# Substitutions in a nanobody designed against a G39P domain protein

The target was the replicative helicase inhibitor G39P N-terminal domain-containing protein from Gammaproteobacteria.

Target sequence: MKTPDYYRQKAADSIPTEDHVTAINQMFTEFQLAYHNQFHKAFSDDQKIIMAKQLWAKTLSDLSPDRIISATRRAIKESEYLPTLHTIRKFSEPVLEEMGLPDAYNAYLEACRAATPKIEQRWTHPAIYLAGSASDWFFLANSIETRAFPVFKRNYAILCERVMRGESLELPIHKAIPETINHSLSNEERKDRLHALRQELDI

Starting nanobody, numbered sequentially along the chain: QWQLVESGGGLVQAGGSLRLSCTASGFSFSPETMGWYRQTAGNEREWVAFIHDFGFPFYADSVKGRFTISRDNAKNTVYLQMNSLKPEDTAVYYCAALDDYFNVDSWGQGTPVTVSS

All structures and binding changes described here were predicted by computation, not observed in experiments.

## Y101I

In the starting design, the first parent, Y101 of CDR3 lay against target A42, F43 and L82 and hydrogen-bonded to the backbone of target L82 and P83. Per the model, Y101I probably lowered affinity. The variant could not be placed reliably on the target. Isoleucine has neither the reach nor the hydroxyl of tyrosine, which suggested that hydrophobicity alone was insufficient here.

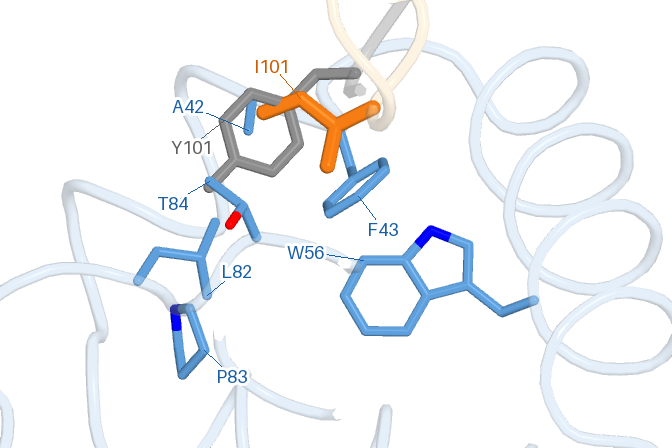
Y101I near target A42, F43, L82 and P83, with the old side chain gray, the new one orange and target residues blue. Dashes in these pictures mark polar contacts in a single prediction; the text goes by what most predictions agree on, which may be fewer bonds.

## H52F+F58L

In the parent's CDR2, H52 touched target L55 and L85, while F58 touched target Q54 and L55. H52F+F58L rendered the binder less sticky toward the target in the prediction. No dependable binding geometry emerged, and this variant alone could not show which substitution was responsible.

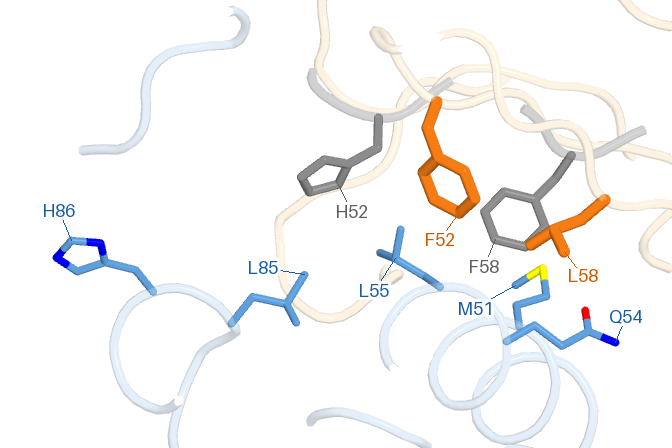
H52F+F58L beside target M51, Q54, L55, L85 and H86.

## F58L

F58L alone replaced the ring that rested on target Q54 and L55. As a result, predicted affinity was lost. The new contacts were uncertain, but a flat aromatic face may have covered this stretch of target helix better than a branched leucine could.

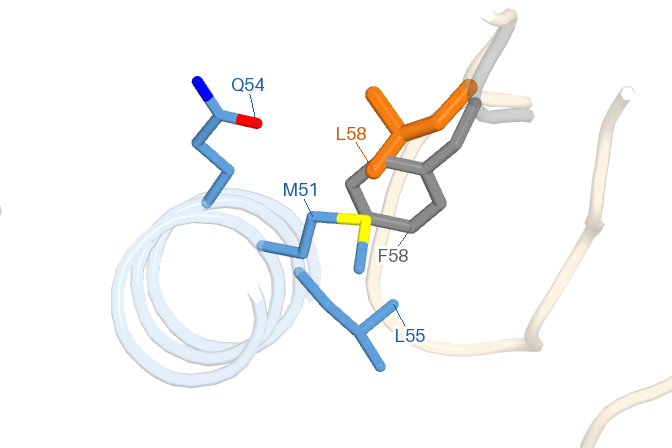
F58L laid onto the parent's pose, with target M51, Q54 and L55.

## H52T

H52T put a short polar side chain in place of the histidine that met target L55 and L85. With this substitution, modelled binding got worse. The complex was poorly defined; threonine was perhaps too short to span the two leucines as the imidazole ring had.

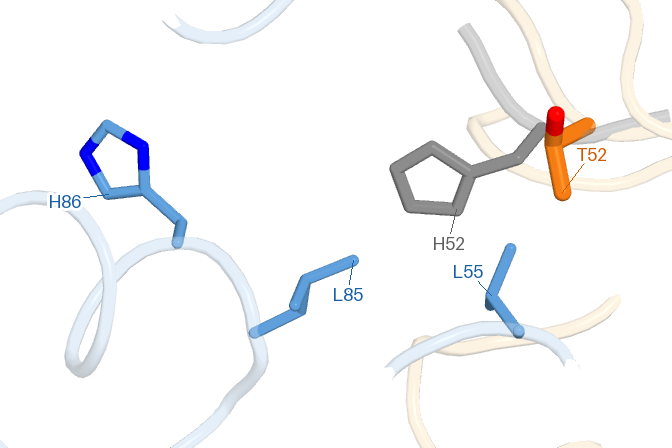
H52T next to target L55, L85 and H86.

## F54M

F54 of CDR2 contacted target R8, T59, L85 and H86. After F54M, the computed interface was plausibly about as stable as before, and the parent was kept.

Methionine still touched target L85 and H86, reached P4, Y7 and R89, and formed a backbone-to-backbone hydrogen bond with R8. Binder D100 and N103 gained packing against target T84 and K48, respectively, while binder F58 left target L55. These gains and losses apparently balanced.

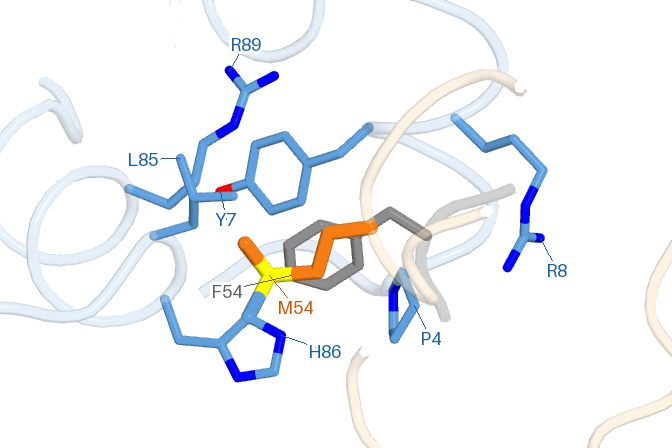
F54M with target P4, Y7, R8, L85, H86 and R89, the parent laid onto the new pose.

## D100W

D100 of CDR3 sat against target L85 and hydrogen-bonded to its backbone. The expected effect of D100W on affinity was detrimental. No trustworthy pose was found. A small carboxylate is well suited to accepting a hydrogen bond from a backbone amide, and the bulky indole probably could not fill that role.

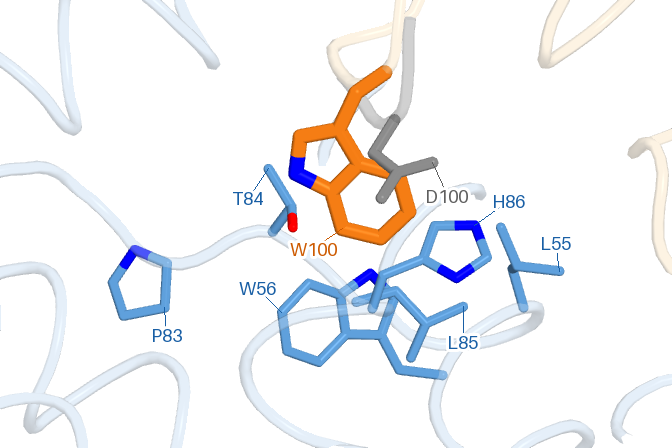
D100W among target L55, W56, T84 and L85.

## T33I+F56T

T33 of CDR1 had no consistent contact with the target, and F56 of CDR2 leaned on target K58. According to the model, T33I+F56T probably boosted affinity greatly, and this variant became the parent.

Binder I33 now touched target L55, while binder T56 fitted against target L55, K58 and T59 and hydrogen-bonded to T59. Binder D53 and F54 lost their contacts with target R8, and binder F58 lost target L55. Both the added hydrophobic contact and the new hydroxyl bond may have helped, but neither substitution was tested alone.

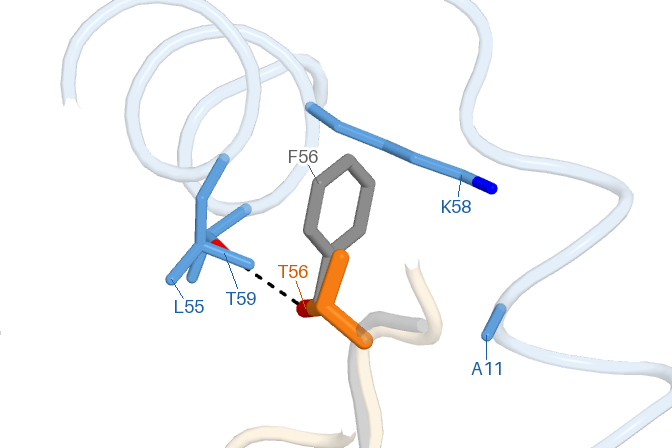
F56T with target A11, L55, K58 and T59, the earlier binder laid onto the new pose.

## D100S+F102H

In this parent, D100 touched target W56 and L85, bonding to the L85 backbone and, through its own backbone, to W56. Its CDR3 neighbor F102 covered target K48, M51, A52 and L55. D100S+F102H was predicted to make the binder far less sticky. The variant had no reliable placement. Removing the carboxylate, setting a polar ring on a largely nonpolar patch, or both could have been responsible.

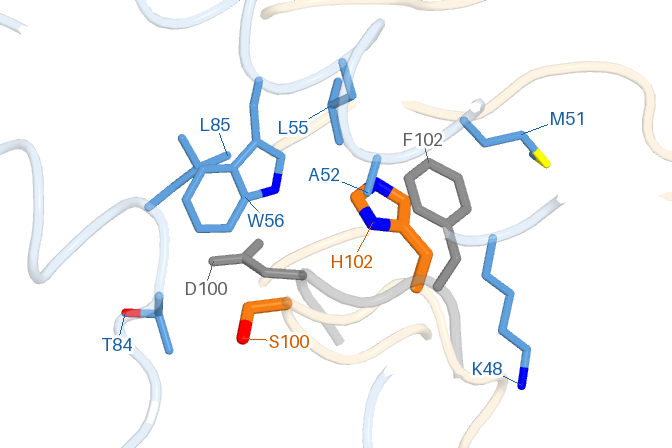
D100S+F102H laid onto the parent's pose, with target K48, M51, A52, L55, W56 and L85.

## D100A+Y101M

D100A+Y101M replaced the aspartate bonded to the backbone of target L85 and the tyrosine bonded to that of target L82 and P83. As a result, much of the computed affinity was lost. The binding geometry was unresolved. Neither new side chain was likely to reproduce those hydrogen bonds, although the cost could not be divided between them.

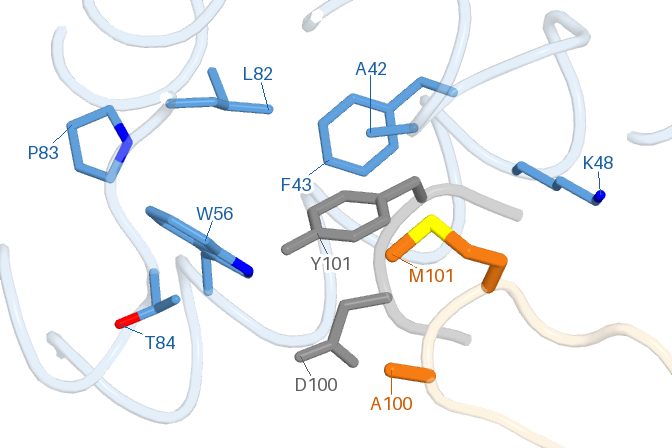
D100A+Y101M near target A42, F43, W56, L82 and P83.

## P57E

P57 of CDR2 hydrogen-bonded through its backbone to target K58. With P57E, predicted binding got better, and the substitution was carried forward.

Glutamate made the same backbone bond, so the contacts did not explain the gain. A negative charge near the lysine, or release of proline's constraint on the loop, may have contributed.

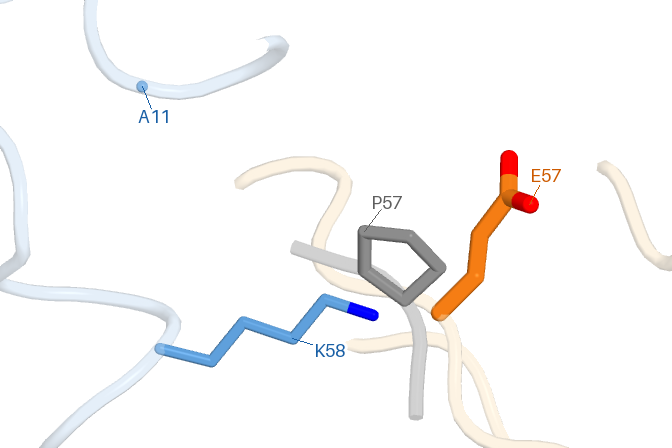
P57E beside target A11 and K58.

## E32N+N103F

E32 of CDR1 only grazed target T84. N103 of CDR3 lay against target K48 and hydrogen-bonded to it and to the backbone of target A42. The modelled interface after E32N+N103F was plausibly about as stable as before, so the parent stood.

Binder N32 brushed target T84 and H86, and binder F103 made only slight contact with target K48. Binder Y101 lost its packing on target A42 and its bond to L82, but reached target F28. Binder D53 gained a backbone bond to target R8, and binder D100 met target T84. The new contacts may have offset the lost ones.

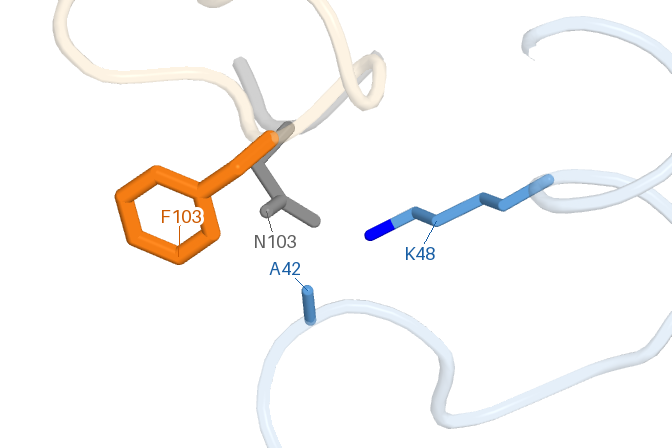
N103F with target A42 and K48.

## I33P

The parent's I33 rested on target L55. The predicted effect of I33P on affinity was strongly detrimental. No convincing complex emerged. Proline probably gave up the leucine contact, and its rigid ring and missing amide hydrogen may also have distorted CDR1.

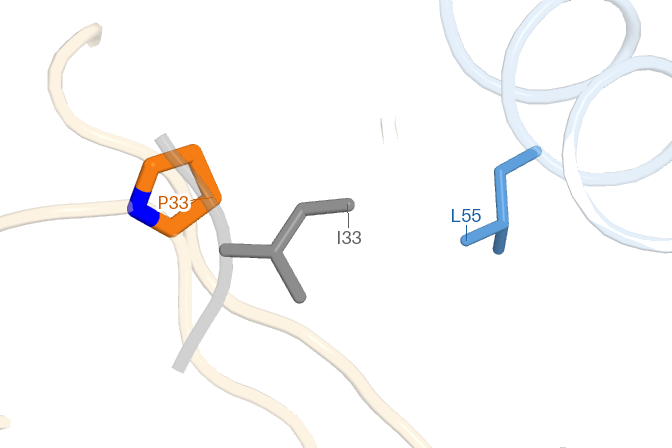
I33P next to target L55.

## F102I

Binder F102 lay across M51, A52 and L55 on a target helix. Per the model, F102I probably raised affinity, and this variant became the parent.

Isoleucine kept target M51 and A52 but no longer reached L55, so added contact could not account for the gain. A compact aliphatic group may simply have fitted the helix more comfortably while keeping the position nonpolar.

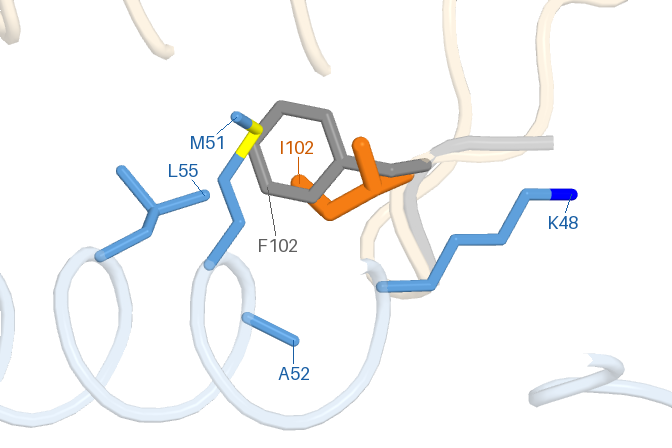
F102I against target K48, M51, A52 and L55.

## D100E

D100E added a methylene group to the aspartate that touched and hydrogen-bonded to target W56 and L85. In the prediction, this left the binder much less sticky toward the target.

The binder shifted, and E100 touched only target T84. Binder I102 gained target L55, but binder I33 lost it, and binder Y101 lost its bond to target P83. Because the charge was unchanged, side-chain length appeared critical, in keeping with the losses in every other variant that replaced D100.

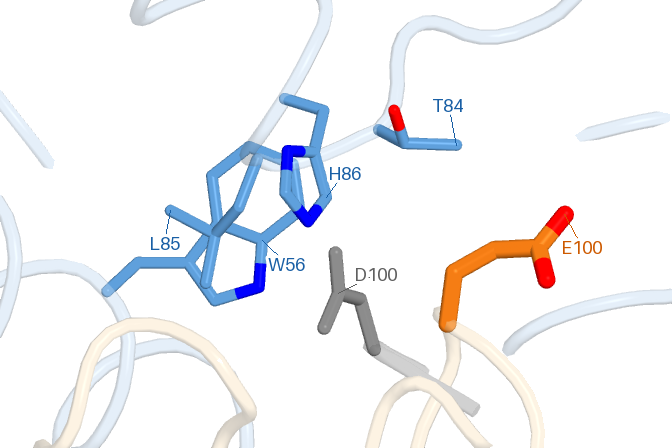
D100E among target W56, T84, L85 and H86.

## T56W

Binder T56 sat against target K58 and T59 and hydrogen-bonded to the latter. As a result of T56W, a great deal of predicted affinity was lost.

Tryptophan touched target A11, S14 and K58, with no bond to T59. Binder F54 also lost target L85, and binder E57 lost its backbone bond to target K58. The large ring probably displaced its CDR2 neighbors.

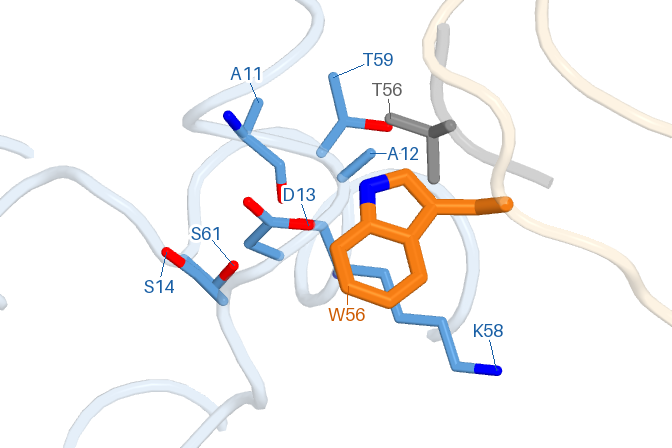
T56W near target A11, S14, K58 and T59.

## F54W

In this parent, F54 contacted target T59, L85, H86 and R89. When it was enlarged by F54W, computed binding got worse.

Tryptophan touched the same residues, but the hydrogen bond from binder T56 to target T59 disappeared. Since methionine had been tolerated in an earlier parent, the likely problem was extra bulk that disturbed a neighboring interaction.

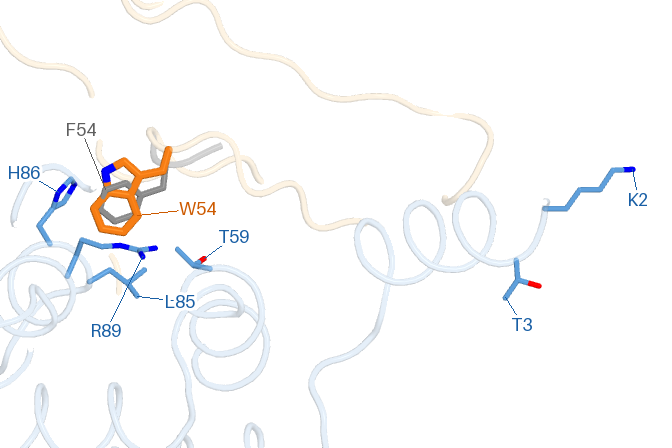
F54W with target T59, L85, H86 and R89.

## D53N

D53 of CDR2 hydrogen-bonded to target H86. After D53N, the predicted interface was plausibly about as stable as the parent's, and the substitution was not adopted. Asparagine kept the bond, suggesting that this contact needed a polar partner but not a negative charge.

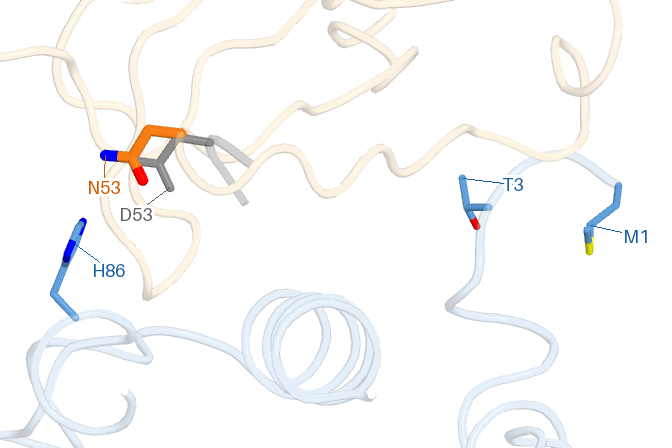
D53N beside target M1, T3 and H86.

## T56H

T56H put an imidazole in place of the threonine that touched target K58 and bonded to target T59. Its expected effect on affinity was severely detrimental.

Histidine still touched target T59 but lost both the hydrogen bond and the K58 contact. Together with the tryptophan result, this suggested that the site suited a small hydroxyl-bearing residue better than a ring, even a polar one.

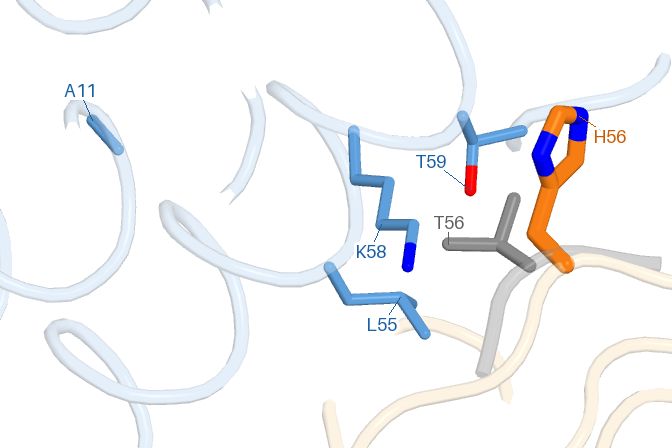
T56H near target A11, L55, K58 and T59.

## The final design

The best design carried T33I+F56T+P57E+F102I. It was predicted to bind far better than the starting nanobody, and its interface was modelled with confidence.

Final sequence: QWQLVESGGGLVQAGGSLRLSCTASGFSFSPEIMGWYRQTAGNEREWVAFIHDFGTEFYADSVKGRFTISRDNAKNTVYLQMNSLKPEDTAVYYCAALDDYINVDSWGQGTPVTVSS

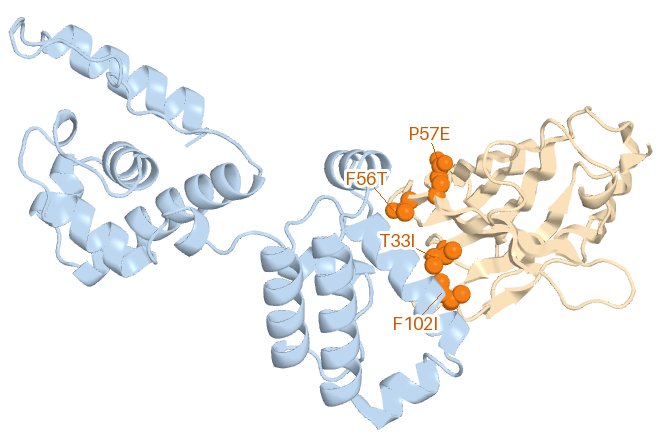
The whole final complex, with the target pale blue, the binder pale orange and side chains that differ from the start as orange spheres.

## What this target wants from a binder

The predictions favored nonpolar cover for the target's helical M51, A52 and L55, combined with closely fitted hydrogen bonds to target T59 and the backbone of target L82, P83 and L85. In CDR3, this meant a short aspartate at 100, tyrosine at 101 and a compact hydrophobic isoleucine at 102. Framework W47 and CDR2 F50 also touched target M51, but neither was varied.

Isoleucine at binder position 33 and threonine at 56, introduced together, gave the largest predicted gain, and glutamate at 57 added to it. The rest of CDR2 favored histidine at 52 and phenylalanine at 58, while accepting aspartate or asparagine at 53 and phenylalanine or methionine at 54. Binder positions 32 and 103 tolerated a joint change without benefit.

The predictions argued against proline at 33, tryptophan at 54, rings at 56, the smaller nonaromatic residues tried at 52, 58 and 101, and replacing D100 even with glutamate. A side chain's size and reach appeared to matter as much as its chemical class.